Researcher: What is the target?

Modeller: It is a helix-turn-helix protein from Thalassoglobus neptunius, possibly just one domain of it.

Researcher: And the site?

Modeller: It spans the target's first helix, a later helix and the loop that follows, mixing hydrophobic and charged side chains. All structures and effects here are computed, and none is confirmed by experiment.

Researcher: The target sequence is: MVLQEEFRRIIRSELSRRGMSQRELARRIGITNPTVNQYLTGKICPGLDVVEKFFIALNLPLEFAASKDSTARTDETKTGEA

The starting binder, a 90-residue helical miniprotein, is: SSAERVIRQLRFLYRLVSLFIRRKGLSPAFVRRIEREFEREEREFKRIIRRYRGSKDEKAARRELRRRLDDFVRRIDARLEEALEEAEAS

Modelled complex:
């Protein structure tokens, strides 16, 4: 499953960038550390609701999707400002 | 609200796939193909909801929408796999 592989890649990359442990991520989501490990190694596959919890816990931007239904952000620059 | 939950998941899936497409640099033609597939699927979701609204059986609508969403995820995943293999072969 390409979607599942990309999910795992995104989350692992974000943990590495932040220097955040899987244990800390588990705390933020409200699941066990072994369960996070099982998701990130592909031993179990998350449903879309669980994937969303990972994105929320890491404040990953969901604005890339169809979140522009309200008159959009007034001052959006495309340069990768952090 | 249970049928709305499945539609929210379809829209969340579109956001995920859009992110994946951008990270992989997939072609504009592929982007347009994916957009049309999501538009068609949302229309089908709405048709299913209308059918069951007449019958007042929201639980049946949710079960059918869940099954369709699962099938659609597999279809989109296959489309992404094809596109990645083509990009690597070129």
């Amino acid at each position: 499953m390409v979607l599942q592989e990309e999910f795992r890649r995104i989350i692992r990359s974000e943990l590495s960038r932040r220097g955040m442990s899987q244990r800390e991520l588990a705390r933020r989501i409200g699941i066990t550390n072994p369960t996070v490990n099982q998701y990130l190694t592909g031993k179990i596959c998350p449903g879309l609701d669980v994937v969303e919890k990972f994105f929320i816990a890491l404040n990953l931007p969901l604005e890339f999707a169809a979140s522009k239904d309200s008159t959009a952000r007034t001052d959006e620059t495309k340069t990768g400002e952090a | 609200s249970s049928a709305e939950r499945v539609i929210r998941q379809l829209r969340f899936l579109y956001r995920l796939v859009s992110l994946f497409i951008r990270r992989k640099g997939l072609s504009p033609a592929f982007v347009r193909r994916i957009e049309r597939e999501f538009e068609r699927e949302e229309r089908e979701f709405k048709r299913i909801i209308r059918r069951y609204r007449g019958s007042k059986d929201e639980k049946a609508a949710r079960r059918e929408l869940r099954r369709r969403l699962d099938d659609f995820v597999r279809r989109i995943d296959a489309r992404l796999e094809e596109a990645l293999e083509e990009a690597e072969a070129s």

What does Arg22→Phe + Lys24→Glu do in the binder's first helix?

Modeller: It ranks worse than the start, which remains the parent, the best design so far. Arg22 lies against target Phe64 and Lys24 forms a salt bridge with target Glu6. Neither replacement keeps a steady contact, and glutamate cannot pair with another acid.

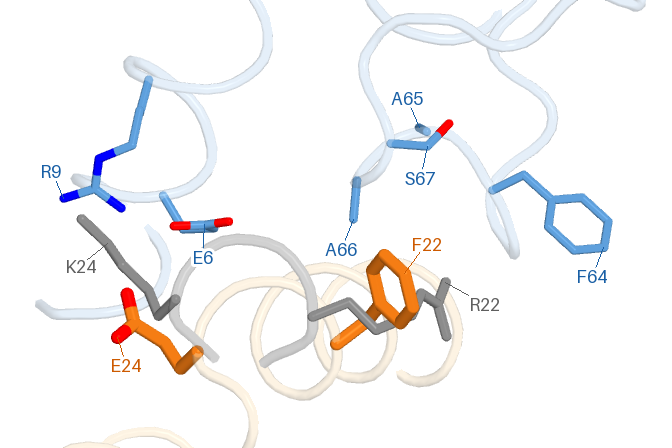
Arg22→Phe + Lys24→Glu near target Glu6, Arg9 and Phe64, with old side chains gray, new ones orange and target residues blue. In every panel, a dashed line is a polar contact in that particular model; some don't hold up in repeat predictions, and the text doesn't count them.

Researcher: How about Phe20→Glu + Leu69→Arg?

Modeller: That is a large predicted loss. Phe20 covers target Val2 and Glu6, whereas Glu20 loses Val2 and puts a negative charge beside Glu6, probably repelling it. In the third helix, Arg69 touches target Leu48 as leucine does, but brings charge to a hydrophobic contact.

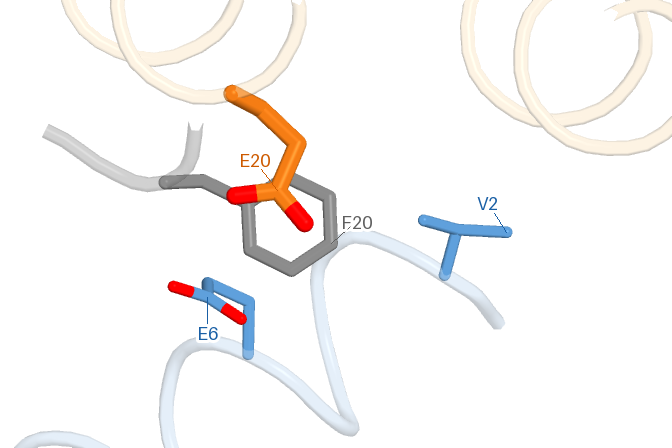
Phe20→Glu with target Val2 and Glu6.

Researcher: And Lys24→Asn + Asp77→Ile?

Modeller: This ranks far worse, and no reliable pose emerges. In the parent, third-helix Asp77 hydrogen-bonds to the backbone of target Val2 and Leu3. Isoleucine's side chain cannot do that, and asparagine lacks the charge for Lys24's salt bridge.

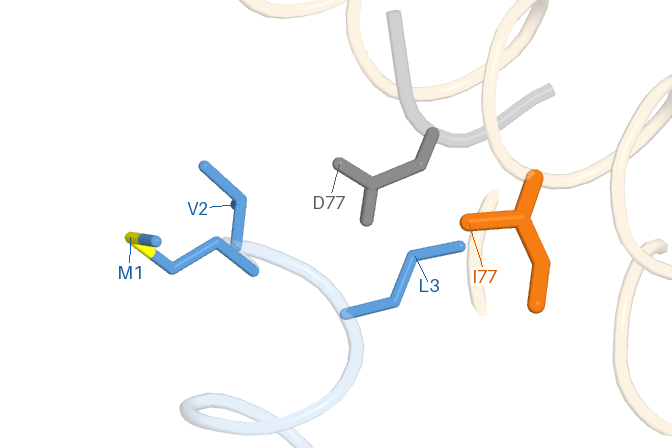
Asp77→Ile with target Met1, Val2 and Leu3.

Researcher: What happens with Phe12→Leu + Leu19→Trp, both in the first helix?

Modeller: Predicted binding is weaker. Phe12 nestles among target Leu48, Val51, Glu52 and Leu62, and Leu12 trades Leu62 for Phe55. Trp19 meets target Ile10 instead of Leu19's partners, Phe55 and Phe64, perhaps being too bulky for that spot.

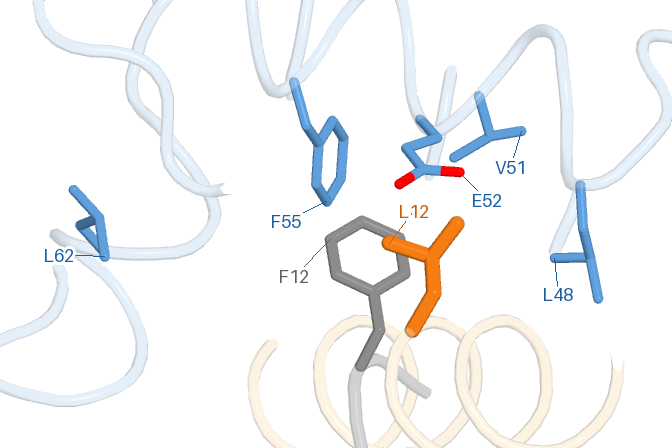
Phe12→Leu with target Leu48, Val51, Glu52, Phe55 and Leu62.

Researcher: Leu13→Ile + Leu80→Phe?

Modeller: The pair is predicted to be damaging. Ile13 keeps target Leu48, and third-helix Phe80 extends from target Leu3 to Val2 and Glu6. However, binder Arg23 loses its salt bridge to Glu6, so the ring may disturb its neighbours.

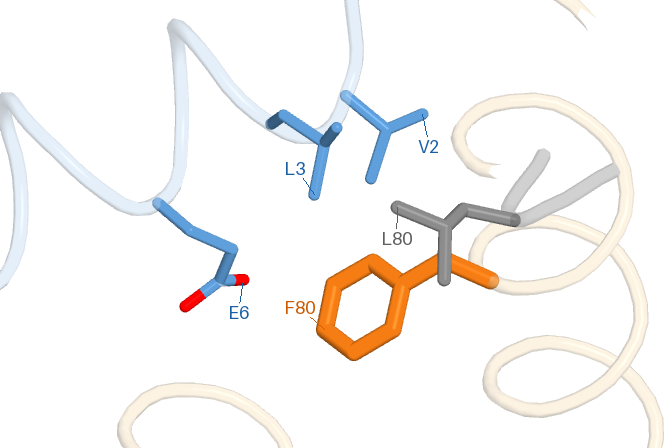
Leu80→Phe with target Val2, Leu3 and Glu6.

Researcher: How does Gln9→Arg + Leu13→Tyr fare?

Modeller: It ranks worse. Like the glutamine, the arginine only grazes target Leu48 and Asp49. Tyr13 keeps Leu48 and adds target Leu3, while binder Asp77 loses its packing against target Val2. The contacts give no clear reason for the loss.

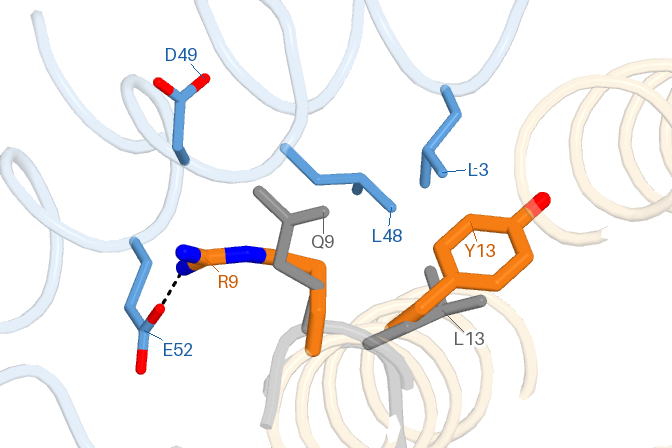
Gln9→Arg + Leu13→Tyr with target Leu3, Leu48 and Asp49.

Researcher: What about Arg23→Phe + Leu84→Val?

Modeller: Predicted binding is much weaker, and the pose shifts. Arg23 pairs with target Glu6 and rests on Ile10, but Phe23 merely brushes Glu6. In the third helix, the shorter Val84 no longer reaches target Val2. Either loss could matter.

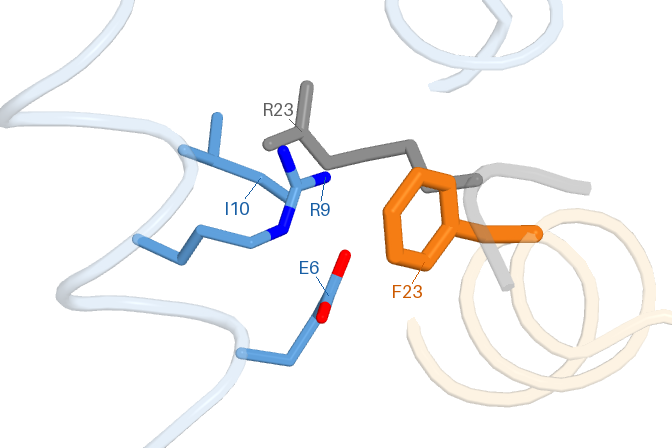
Arg23→Phe with target Glu6, Arg9 and Ile10.

Researcher: And Gln9→His + Phe12→Ala?

Modeller: The result is a predicted loss. His9 sits more firmly against target Leu48 and Asp49, but Ala12 keeps only Glu52 of the ring's partners. The binder moves, plausibly because a methyl group leaves the hydrophobic patch unfilled.

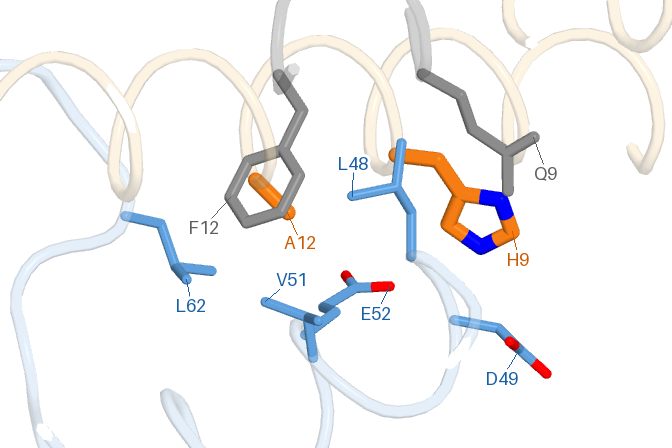
Gln9→His + Phe12→Ala with target Leu48, Asp49, Val51, Glu52 and Leu62.

Researcher: What does Leu19→Val + Lys24→Asn give?

Modeller: It ranks worse, and the binder repositions. Val19 exchanges target Phe55 and Phe64 for Ala65, binder Leu16 also leaves Phe55, and Asn24 forfeits the Glu6 salt bridge. Since Asn24 allows a pose here, Ile77 probably contributes to the earlier, larger loss.

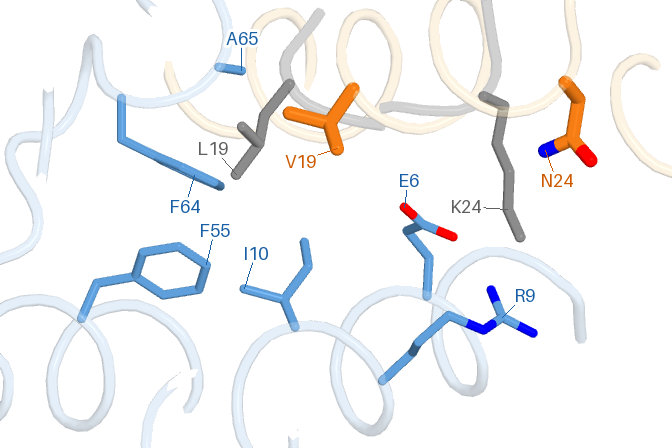
Leu19→Val + Lys24→Asn with target Glu6, Phe55, Phe64 and Ala65.

Researcher: Phe12→Tyr + Glu81→Thr?

Modeller: Predicted binding weakens. Tyr12 gains target Phe55 but loses Leu48 and Val51, suggesting that its hydroxyl fits poorly there. In the third helix, Thr81 only skims target Val2, which Glu81 lies against.

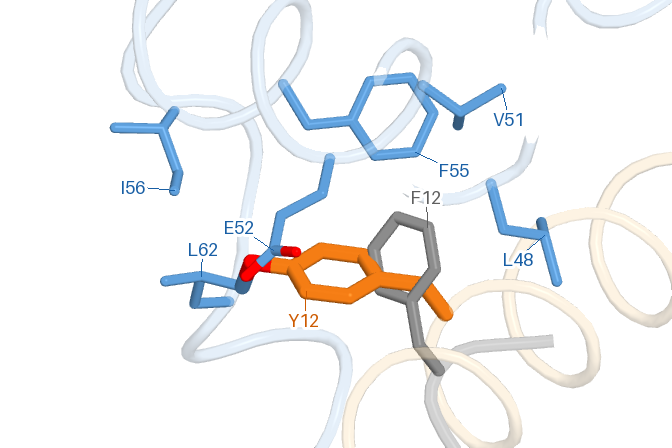
Phe12→Tyr with target Leu48, Val51, Glu52, Phe55 and Leu62.

Researcher: How about Phe12→Ile + Leu19→Tyr?

Modeller: That is predicted to be damaging. Ile12 falls short of target Leu62, and Tyr19 keeps target Phe55 but swaps Phe64 for Ile10. Both withdraw from the target's loop, which may explain it. The starting design is still the parent.

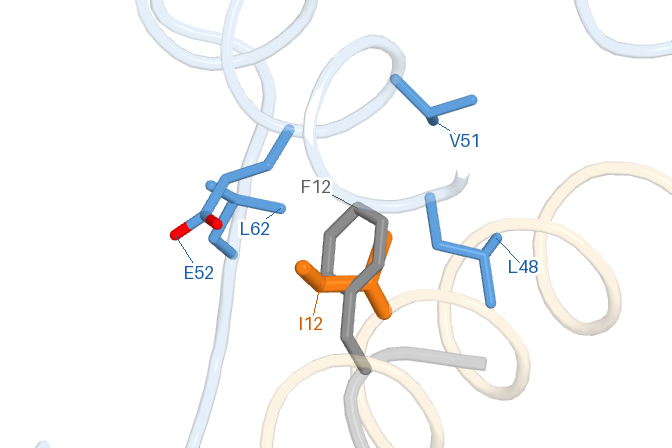
Phe12→Ile with target Leu48, Val51, Glu52 and Leu62.

Researcher: And Gln9→Asn + Tyr14→His?

Modeller: This ranks better and becomes the parent. The shorter Asn9 settles against target Leu48, and binder Arg5 gains a salt bridge to target Asp49, although Arg23 loses its own to Glu6. Neither residue at position 14 has a steady contact. Closer seating of this end of the first helix may help, but neither substitution is tested alone.

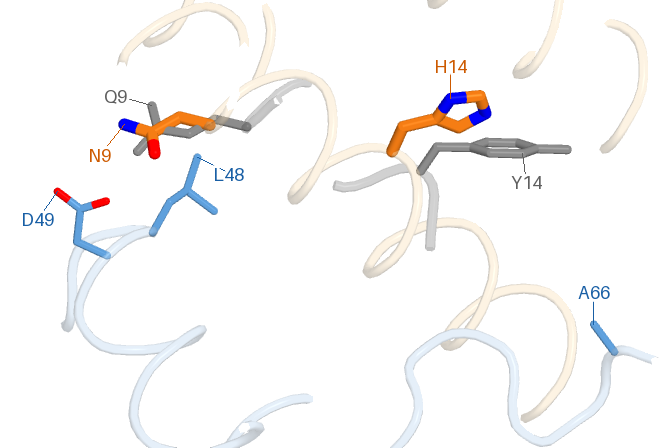
Gln9→Asn + Tyr14→His with target Leu48, Asp49 and Ala66.

Researcher: What does Leu16→Phe + Glu42→Arg do?

Modeller: It brings a predicted gain, and both substitutions carry forward. Leu16 touches target Val51 and Phe55, while Phe16 also reaches Leu3 and Phe7, plausibly filling the hydrophobic space between the target's helices. The pose shifts, and binder Arg8 pairs with target Glu52. Position 42, in the second helix, has no steady contact either way, though an indirect effect is possible.

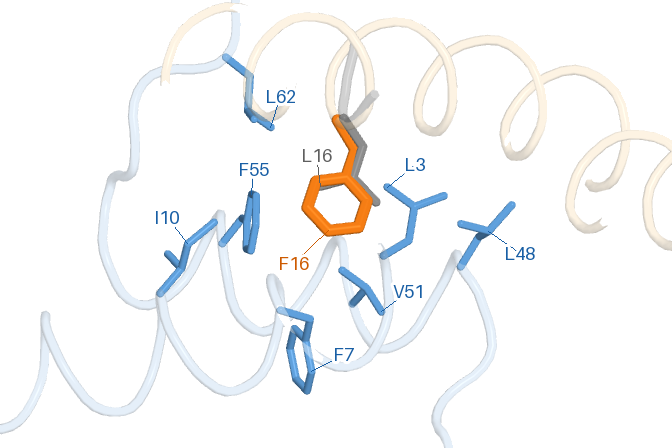
Leu16→Phe with target Leu3, Phe7, Val51 and Phe55.

Researcher: Arg11→Ile + Arg22→Lys?

Modeller: These are predicted to be tolerated, ranking about level, so the parent stays. Neither arginine holds the target steadily in this parent. Ile11 just brushes target Phe64 and Lys22 finds no lasting partner, so little changes.

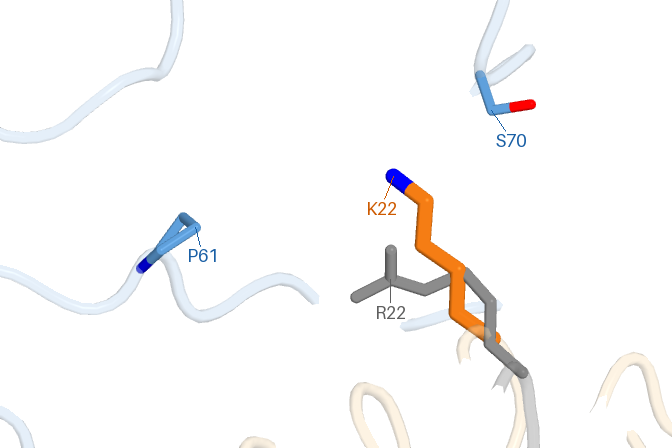
Arg22→Lys with target Pro61 and Ser70.

Researcher: What about Leu13→Gly + Leu80→Met?

Modeller: The design ranks far worse. Met80 keeps leucine's contacts with target Val2 and Leu3, but Gly13 almost loses target Leu48. The binder's Arg8 salt bridge goes, as does Phe16's contact with target Val51. Glycine removes packing and tends to loosen helices, making it the likelier cause.

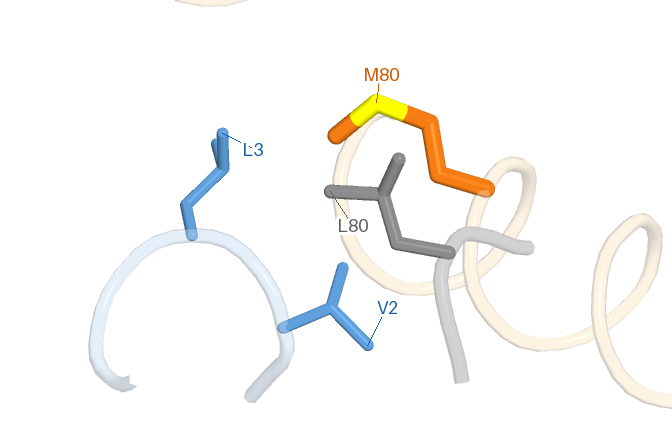
Leu80→Met with target Val2 and Leu3.

Researcher: And Arg11→Ile + Asp77→Tyr?

Modeller: Predicted binding is far weaker. Ile11 again skims target Phe64 and is tolerated alongside Lys22, which points to Tyr77. The ring touches target Met1 and Leu3 but loses aspartate's hydrogen bonds to the backbone from Met1 to Leu3. A carboxylate probably suits the free NH groups at the start of that helix.

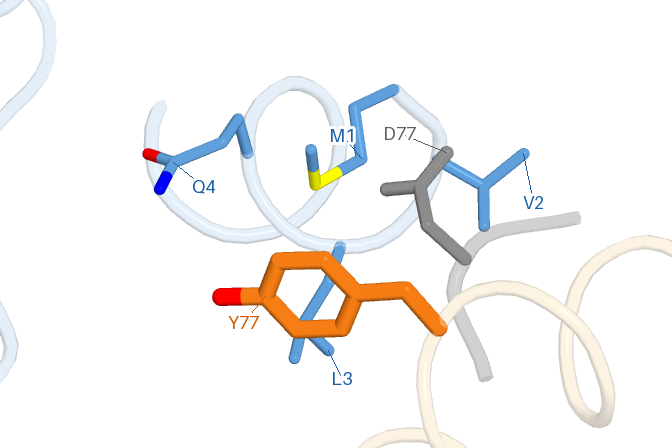
Asp77→Tyr with target Met1, Val2 and Leu3.

Researcher: How does Arg15→Asp + Phe20→Ile fare?

Modeller: It is predicted to be advantageous and becomes the parent. Arg15 rests on target Leu62 and Phe64. Asp15 keeps those and hydrogen-bonds to the backbone of Glu63, Phe64 and Ala65, probably securing the loop. Ile20 retains target Glu6 but gives up Val2 and Leu3. In the shifted pose, binder Leu19 meets target Ile10, and Arg23 leaves target Glu6 to hydrogen-bond with Ser13. The gain belongs to the pair.

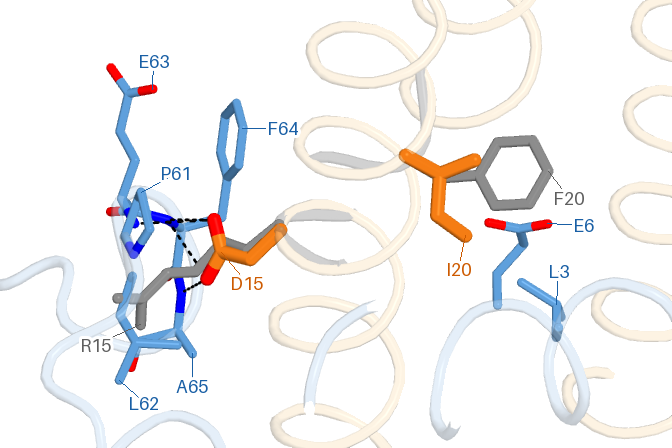
Arg15→Asp + Phe20→Ile with target Leu3, Glu6 and Leu62 to Ala65, the old binder laid onto the new pose.

Researcher: Which design is best overall?

Modeller: That one, carrying Gln9→Asn + Tyr14→His + Arg15→Asp + Leu16→Phe + Phe20→Ile + Glu42→Arg. It ranks far better than the start, with a confidently predicted interface.

Its sequence is: SSAERVIRNLRFLHDFVSLIIRRKGLSPAFVRRIEREFERERREFKRIIRRYRGSKDEKAARRELRRRLDDFVRRIDARLEEALEEAEAS

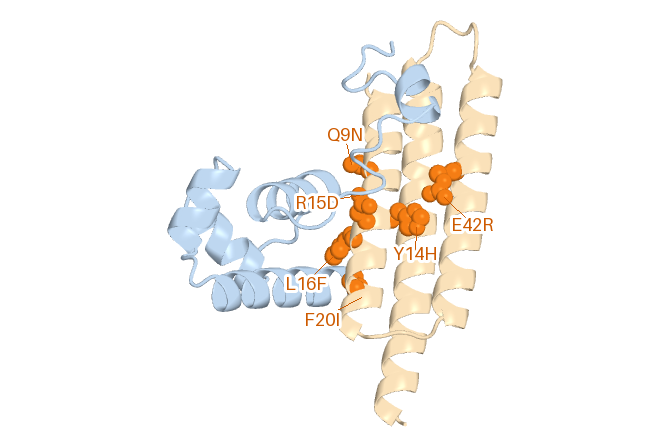
The final complex, target pale blue and binder pale orange, with side chains that differ from the start as orange spheres.

Researcher: So what does this target want from a binder?

Modeller: The predictions favor a hydrophobic stripe on the binder's first helix. Phe12 and Phe16 cover target Val51 and Phe55, with Phe16 reaching Leu3 and Phe7. Leu13 and the small Asn9 meet target Leu48, and Leu19 lies against target Ile10, Phe55 and Leu60.

They also favor aspartates at binder positions 15 and 77, bonding to the backbone of the target's loop and amino terminus, with binder Leu80 and Glu81 against target Leu3 and Val2. Around the edge, binder Arg5, Arg8, Arg23 and Lys24 pair with target Asp49, Glu52, Glu14 and Glu6, respectively.

They disfavor replacing binder Phe12, Leu19 or Asp77, putting glycine at 13, removing the positive charge at 23 or 24, and placing an acid beside target Glu6. Because the substitutions come in pairs, each single-position preference remains an inference.